Fitting a nanobody to a Synechococcus tetratricopeptide repeat protein

Exposed leucines and valines offer a binder greasy surface to bury, but charged side chains nearby are costly to strip of water unless they find a partner. The site on this target, a tetratricopeptide repeat family protein from Synechococcus, posed both problems at once, across helices and loops. Every structure here was a model, and each verdict on whether an edit helped, hurt or left binding alone came from computation rather than measurement.

The target sequence: MGKGQLTKAIGVGMGLVILSACRSSHLEADSCLADVEANALDRALQRCNRVVKAHPQDPRPRNDRFLLHTLLQNKQAACQDIAQAAALLQASGAKSHNDLRAEILVRADSCR

The starting nanobody (VHH): EVQLVESGGGLVQAGGSLRLSCVASGITLRTAIIAWYRQPPGNERDWVATIFGDITVYADSVKGRFTVSRDNAKNTLYLQMNSLEPEDTATYYCWDFLRRIWGQGTLVTVSS

The predicted pose of the binder on its target:
């Protein structure tokens, strides 16, 4: 009674799917600038795009993406991100964001 | 533990030059993302310039007149300001994007 074909097919399919999904969902909302390097800003931007998508209600990754767009000289995209970060912050009402609020307001002023 | 301390502000006549310093402790400026901001009297803070590695970006209002540089051995950031105008009168701050820390500022007054 050989069972090798059934075992081989099951193990391969499940392992690959689980690993991809778990890694994508592990990004913390404050991870956009983790290990960022000046010669790899496009890669940092792609990672931060995934963080923004994973945390659409958190102003922090948009506040961080403002910086990446500024360094890439994409002023319009930077200013769109900081405007959205300000809107999300106002909607949240969270008590722990006095420093974050001040940071976002200063950045938004630079867009005038 | 992390501190940014600005110095070098003062009174200068229009057309003159001034060099500001931002000394860091508790972080290594070589790998930091640091900006200069300024707050004119009675106004909001404005972005001036950002340095990250070999990347420097400037606000349009200061391009060609201001230069950011870094001395990694002294862990010090500089803002060289040339062709100063009365509109450059402000308190100048340095800012660490990764640690979200402001310095205490240094006042620059440009007399007409």
């Amino acid at each position: 009674m050989g069972k090798g074909q059934l075992t081989k097919a099951i193990g391969v399919g499940m392992g690959l799917v689980i690993l991809s999904a778990c890694r994508s969902s592990h990004l913390e909302a404050d991870s956009c600038l983790a290990d960022v390097e000046a010669n790899a800003l496009d890669r940092a931007l792609q990672r931060c795009n995934r963080v923004v998508k994973a945390h659409p209600q958190d102003p922090r990754p948009r506040n961080d993406r403002f910086l990446l767009h500024t360094l890439l000289q994409n002023k319009q995209a930077a200013c769109q991100d900081i405007a959205q970060a300000a809107a999300l912050l106002q909607a949240s009402g969270a008590k722990s964001h006095n420093d974050l609020r001040a940071e976002i307001l200063v950045r938004a002023d630079s867009c005038r | 533990e992390v501190q940014l301390v600005e110095s070098g502000g003062g009174l200068v006549q229009a057309g003159g030059s001034l060099r500001l310093s931002c000394v860091a402790s508790g972080i290594t400026l070589r790998t930091a993302i640091i900006a200069w901001y300024r707050q004119p009297p009675g106004n909001e803070r404005d972005w001036v310039a950002t340095i990250f590695g070999d990347i420097t970006v400037y606000a349009d209002s200061v391009k060609g007149r201001f230069t950011v540089s870094r001395d990694n051995a002294k862990n010090t950031l500089y803002l060289q300001m040339n062709s100063l105008e009365p509109e450059d009168t402000a308190t100048y701050y340095c800012w660490d994007f990764l640690r979200r820390i402001w310095g205490q500022g240094t006042l620059v007054t440009v007399s007409s």

Residues are numbered sequentially along each chain, not by an antibody scheme. In the starting model, the binder's CDR2 loop set Phe52 against target Val36, Glu37, Ala38, Leu41 and Leu71. From CDR3, Trp95 lay against target Glu103, and Arg100 formed salt bridges with target Asp64 and Glu103. Framework residues Tyr37 and Trp47 met target Val106 and Thr70. A script chose the edits, all in the binder, and each step was made on the running best and compared with it.

1. T31S left predicted binding about the same. Neither threonine nor serine at this CDR1 position kept a steady contact with the target, so the lost methyl group probably had little to do at the interface. The starting design remained the running best.

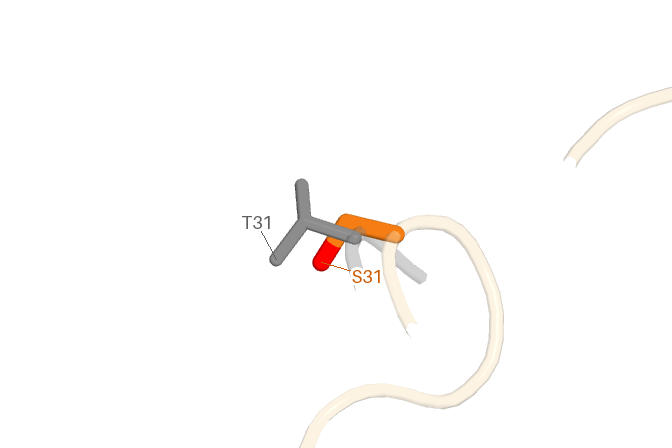
T31S in close-up, with the old side chain gray and the new one orange; target residues, blue in these views, are too distant to be drawn here. Dashes in these pictures mark polar contacts in a single prediction; the text goes by what most predictions agree on, which may be fewer bonds.

2. F97L and L98G, made together in CDR3, weakened predicted binding sharply. Phe97 had rested against target Leu67 and Arg107, and Leu98 against target Leu33, but the variant could not be placed reliably on the target. Both edits removed nonpolar surface, and glycine may also have loosened the loop. The blame could not be divided, and neither was kept.

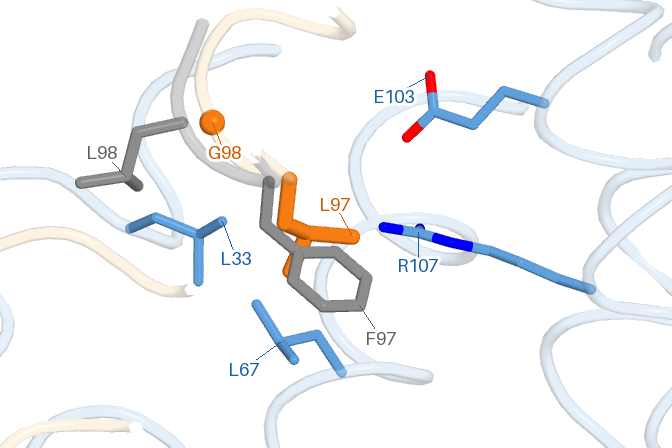
F97L and L98G, laid onto the earlier design's pose, with target Leu33, Leu67, Glu103 and Arg107.

3. With L98N alone, the modelled interface deteriorated badly. The contact between binder Leu98 and target Leu33 gave way to an uncertain binding arrangement. Asparagine is close to leucine in size, but its amide needs hydrogen bonds that a leucine side chain cannot supply, which suggested that this spot needed nonpolar character.

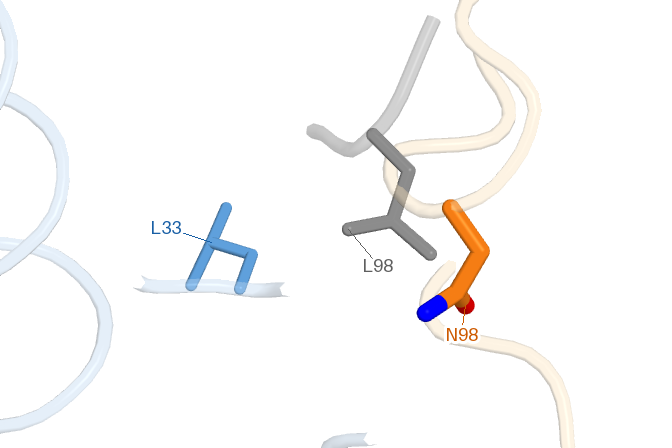
L98N beside target Leu33.

4. L98Y also made predicted binding far weaker, and again no dependable complex emerged. Tyrosine had plenty of carbon to offer target Leu33, but as a long, flat ring tipped with a hydroxyl. Shape therefore seemed to matter as well as polarity, and Leu98 stayed.

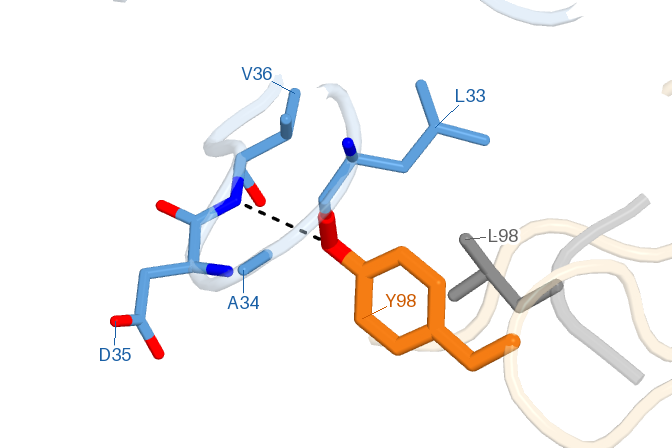
L98Y with target Leu33, Ala34, Asp35 and Val36.

5. T50V, in CDR2, gave a poorer modelled interface. Thr50 had only grazed target Leu71, whereas valine settled against it, and binder Asp60 gained a salt bridge with target Lys75. Meanwhile binder Arg45 left target Val106, and binder Glu44 lost both its contact and its like-charge proximity with target Asp109. These mixed changes did not clearly explain the decline, and the edit was dropped.

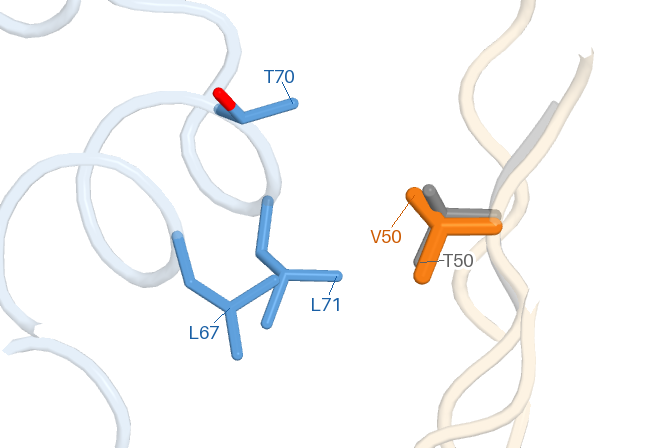
T50V with target Leu67, Thr70 and Leu71.

6. The pair I33V and F97T strengthened predicted binding. In CDR1, the shorter Val33 still reached target Leu67. In CDR3, Thr97 kept phenylalanine's contact with Leu67 but gave up the one with target Arg107. This step alone could not show which edit helped, and both passed into the new running best.

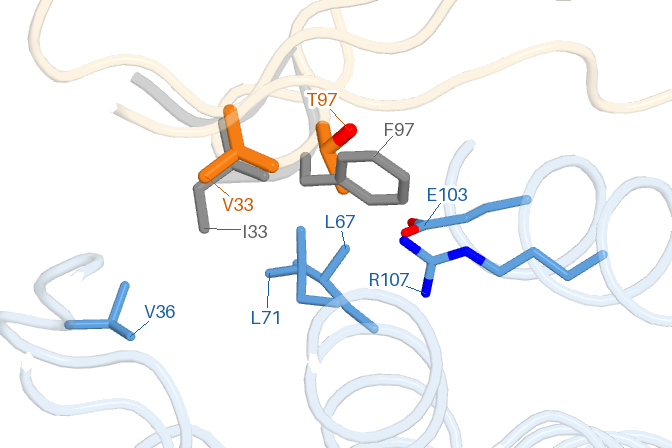
I33V and F97T with target Val36, Leu67, Leu71, Glu103 and Arg107.

7. L98N, repeated on this new background, again left predicted binding much weaker. Where leucine had met target Leu33, asparagine produced no trustworthy placement of the binder. The changes at positions 33 and 97 had evidently not made a polar amide acceptable here.

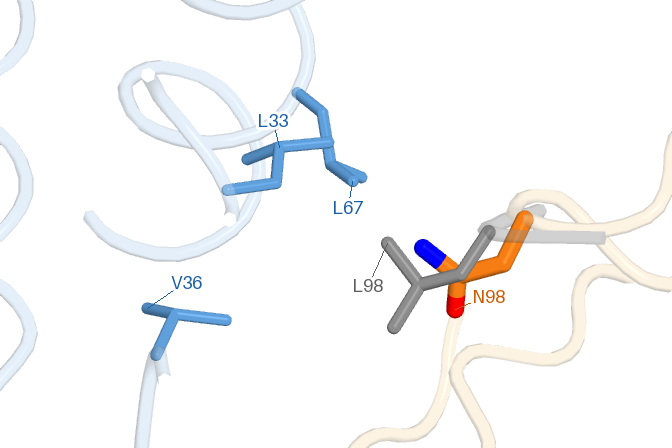
L98N with target Leu33, Val36 and Leu67.

8. V33I improved the modelled interface and became the running best. Both residues touched target Leu67, and isoleucine's extra carbon may have filled the space more fully, although binder Trp95 and Arg100 lost close packing with target Glu103. The design now differed from the start only by F97T, so that edit could be credited with a gain. Perhaps a compact side chain sat more easily between target Leu67 and Arg107 than a ring did.

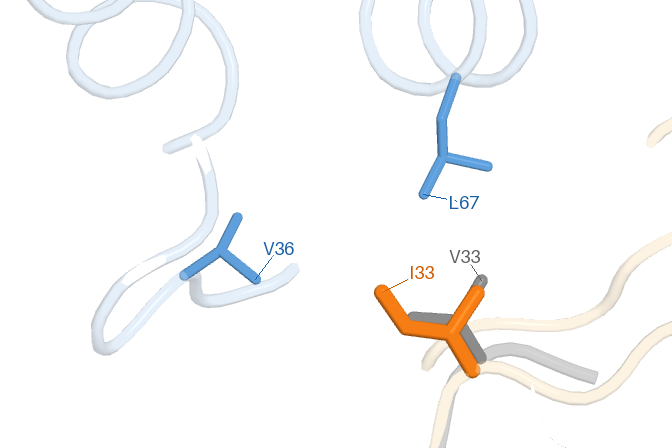
V33I with target Val36 and Leu67.

9. Predicted binding fell with G53N. Gly53 in CDR2 had just brushed target Ala38, while asparagine pressed against it, and binder Arg45 and Trp95 picked up contacts with target Val106 and Glu103. The added contacts did not account for a loss. Possibly the loop relied on a backbone conformation easiest for glycine, which was retained.

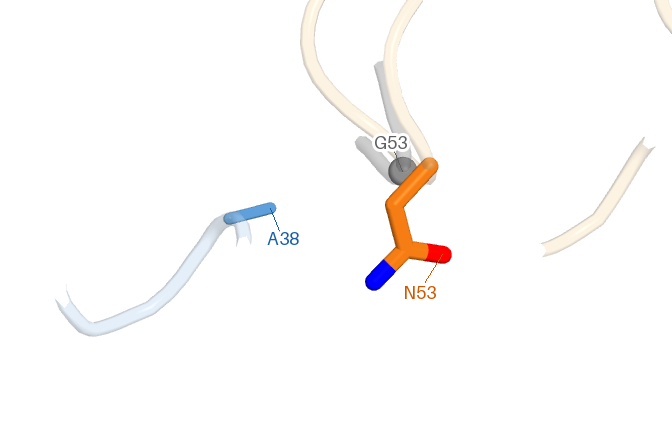
G53N next to target Ala38.

10. I55F caused a large deterioration in the modelled interface. At this CDR2 position, phenylalanine touched target Ala38, Leu41 and Leu71, just as isoleucine had, so the identity of the partners explained nothing. A plausible inference was that the branched aliphatic chain fitted this patch better than a broad, rigid ring. Ile55 stayed.

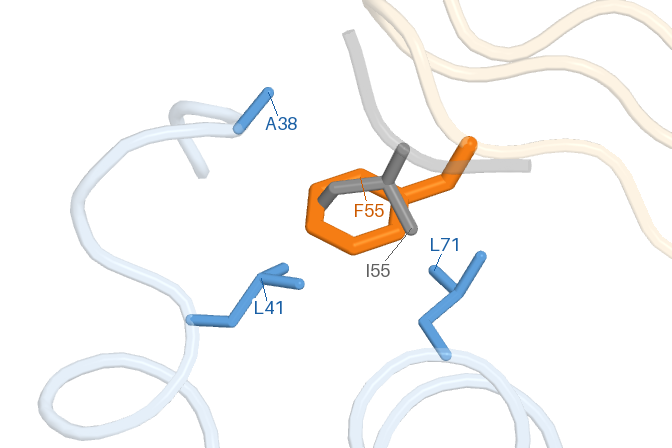
I55F with target Ala38, Leu41 and Leu71.

11. Together, V57G and T97G made predicted binding far weaker. Val57 in CDR2 had lain against target Thr70, Leu71 and Gln73, and glycine held none of them. Thr97 had by now only skimmed target Leu67, Glu103 and Arg107, while Gly97 faintly touched Leu33. New contacts from binder Trp95 to target Glu103 and binder Arg100 to target Asp64 did not compensate. Lost packing or floppier loops could have been responsible, but neither edit was isolated, and both were discarded.

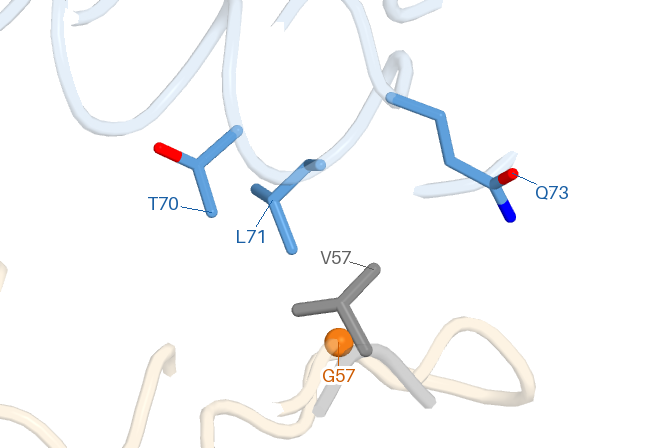
V57G with target Thr70, Leu71 and Gln73.

12. After I33T, predicted binding dropped steeply. Ile33 had leaned on target Leu67, and with threonine the model no longer settled on a convincing complex. Valine had maintained that contact, and threonine has nearly the same shape with a hydroxyl replacing a methyl. Polarity was thus the likelier problem, and isoleucine was kept.

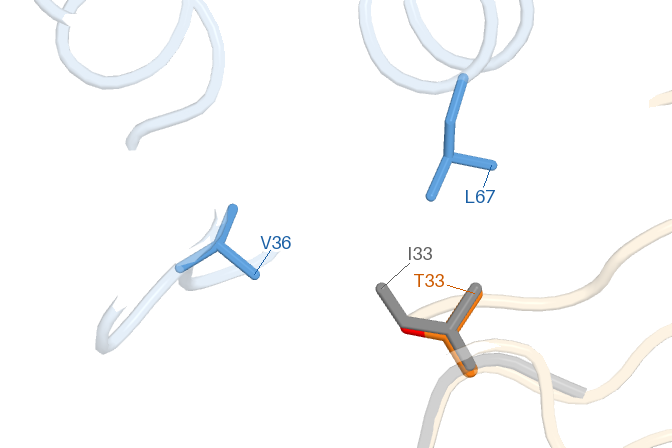
I33T, laid onto the earlier design's pose, with target Val36 and Leu67.

13. W95R, in CDR3, made predicted binding stronger. Tryptophan had made only glancing contact with target Glu103, whereas arginine formed a salt bridge with it. The new positive charge also lay near target Arg107, but pairing with the carboxylate apparently outweighed that repulsion. This variant became the running best.

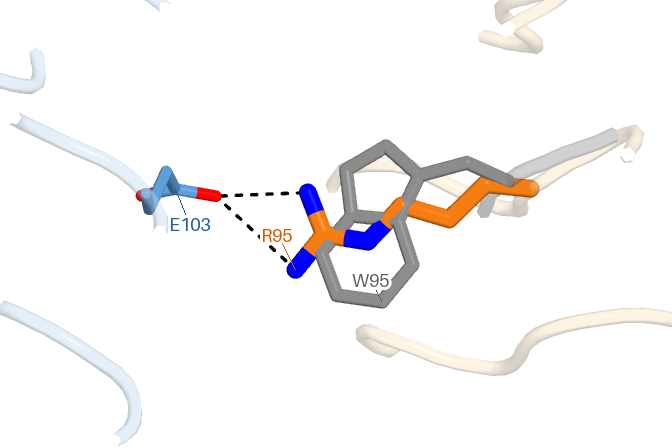
W95R beside target Glu103.

14. The modelled interface deteriorated with L98H. Histidine still met target Leu33, as leucine had, but its flat, partly polar ring was presumably a poorer match for that aliphatic side chain. Leu98 was retained.

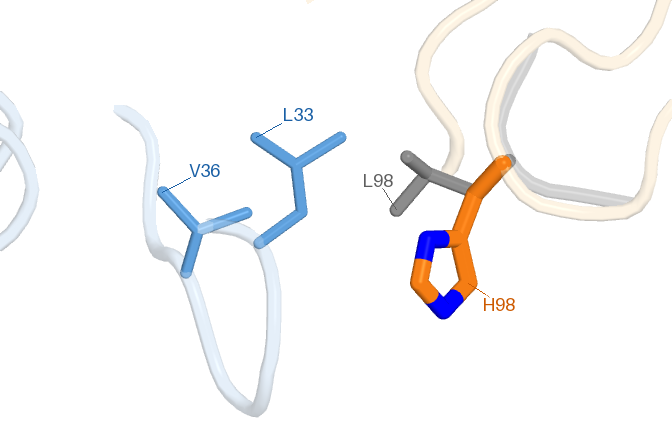
L98H with target Leu33 and Val36.

15. R95S weakened predicted binding. Serine made no lasting target contact, losing the salt bridge to target Glu103 along with the repulsion from Arg107. Among other shifts, binder Ile55 and Val57 slipped off target Leu71 and Thr70, while binder Thr97 and Arg100 closed on target Leu67 and Glu103. The result suggested that arginine contributed something of its own, beyond removing tryptophan's bulk, and it stayed.

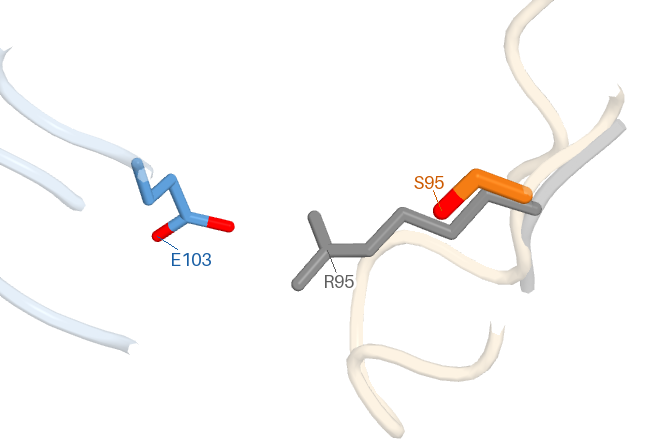
R95S beside target Glu103.

16. G53F led to a worse modelled interface. The ring turned glycine's slight touch on target Ala38 into a firm contact, and binder Thr97 gained one with target Leu67, but binder Phe52 and Ile55 both lost target Leu41. With a polar and a nonpolar replacement each faring worse, position 53 appeared to need glycine's small size or backbone freedom.

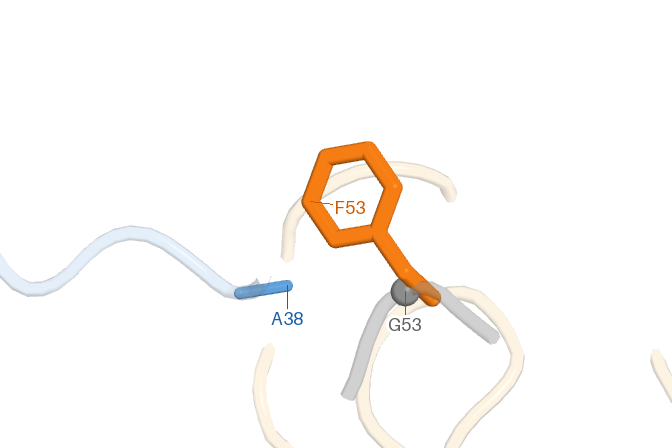
G53F next to target Ala38.

17. With L98F, predicted binding was weaker. Phenylalanine preserved the contact with target Leu33 and brought no polar atoms, so hydrophobicity alone seemed insufficient. Across the replacements tried, the simplest reading was that leucine supplied both the nonpolar surface and the branched shape this spot suited.

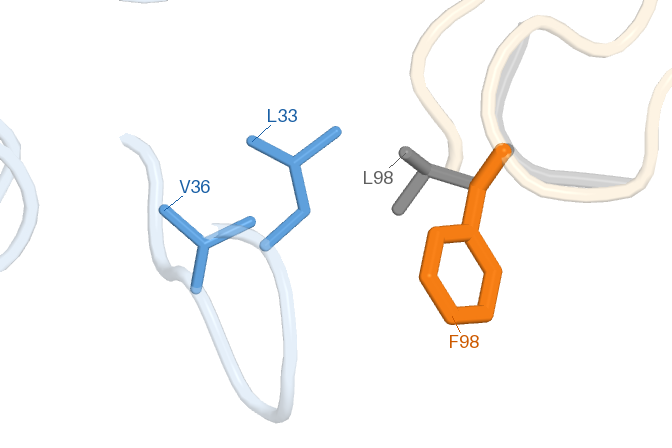
L98F with target Leu33 and Val36.

18. V57M made the modelled interface much worse. Valine had rested on target Thr70, and methionine kept that contact while extending to Gln73. However, binder Ile33 lost target Leu67, and binder Phe52 and Ile55 lost target Leu41. The longer chain may have nudged the binder off its hydrophobic seat, and the edit was not kept.

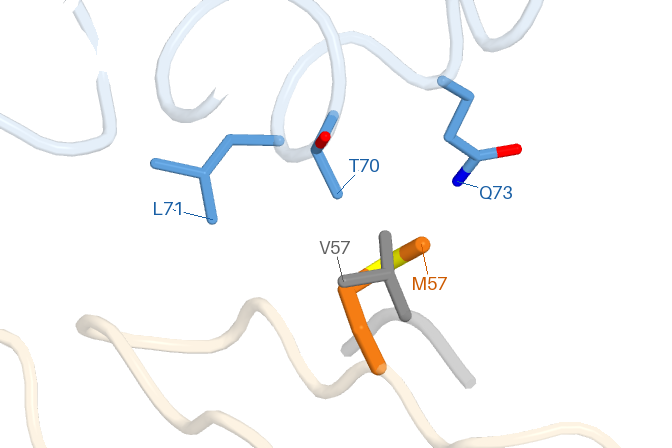
V57M with target Thr70, Leu71 and Gln73.

The best design overall came from step 13 and carried F97T and W95R. Its modelled interface was confident, and its predicted binding was far stronger than that of the start.

The final sequence: EVQLVESGGGLVQAGGSLRLSCVASGITLRTAIIAWYRQPPGNERDWVATIFGDITVYADSVKGRFTVSRDNAKNTLYLQMNSLEPEDTATYYCRDTLRRIWGQGTLVTVSS

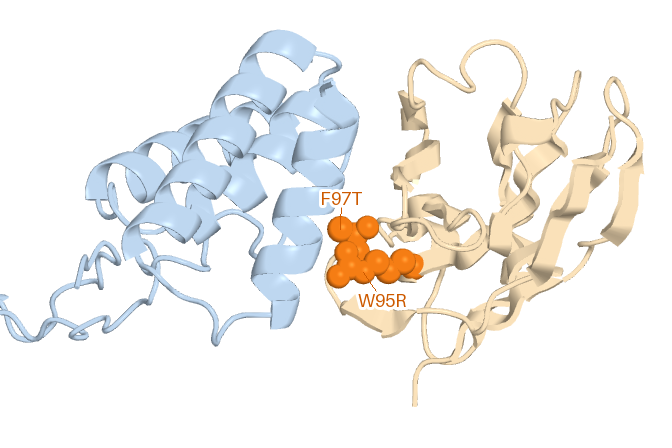
The whole final complex, with the target pale blue, the binder pale orange and the side chains that differ from the start as orange spheres.

For this target, the predictions favored closely fitted aliphatic side chains on the hydrophobic surface: binder Leu98 against target Leu33, Ile33 against Leu67, Ile55 against Leu41 and Leu71, and Val57 against Thr70. Binder Phe52 spanned the target's Val36 to Ala38 loop along with Leu41 and Leu71, and binder Tyr37 met target Val106, though neither was varied. Position 53 did best as glycine, and position 97 did better with compact threonine than with phenylalanine.

At the charged part of the site, the predictions favored arginine at position 95, joining binder Arg100 in pairing with target Glu103, while binder Asp60 paired with target Lys75. Like charges remained close between binder Arg95 and target Arg107, and between binder Asp46 and target Asp109. The changes to avoid, by these predictions, were polar residues at 33 or 98, rings at 55 or 98, added bulk at 53 or 57, and valine at 50. Several of these added local contact yet weakened predicted binding, so a side chain had to be judged by the fit of the whole interface.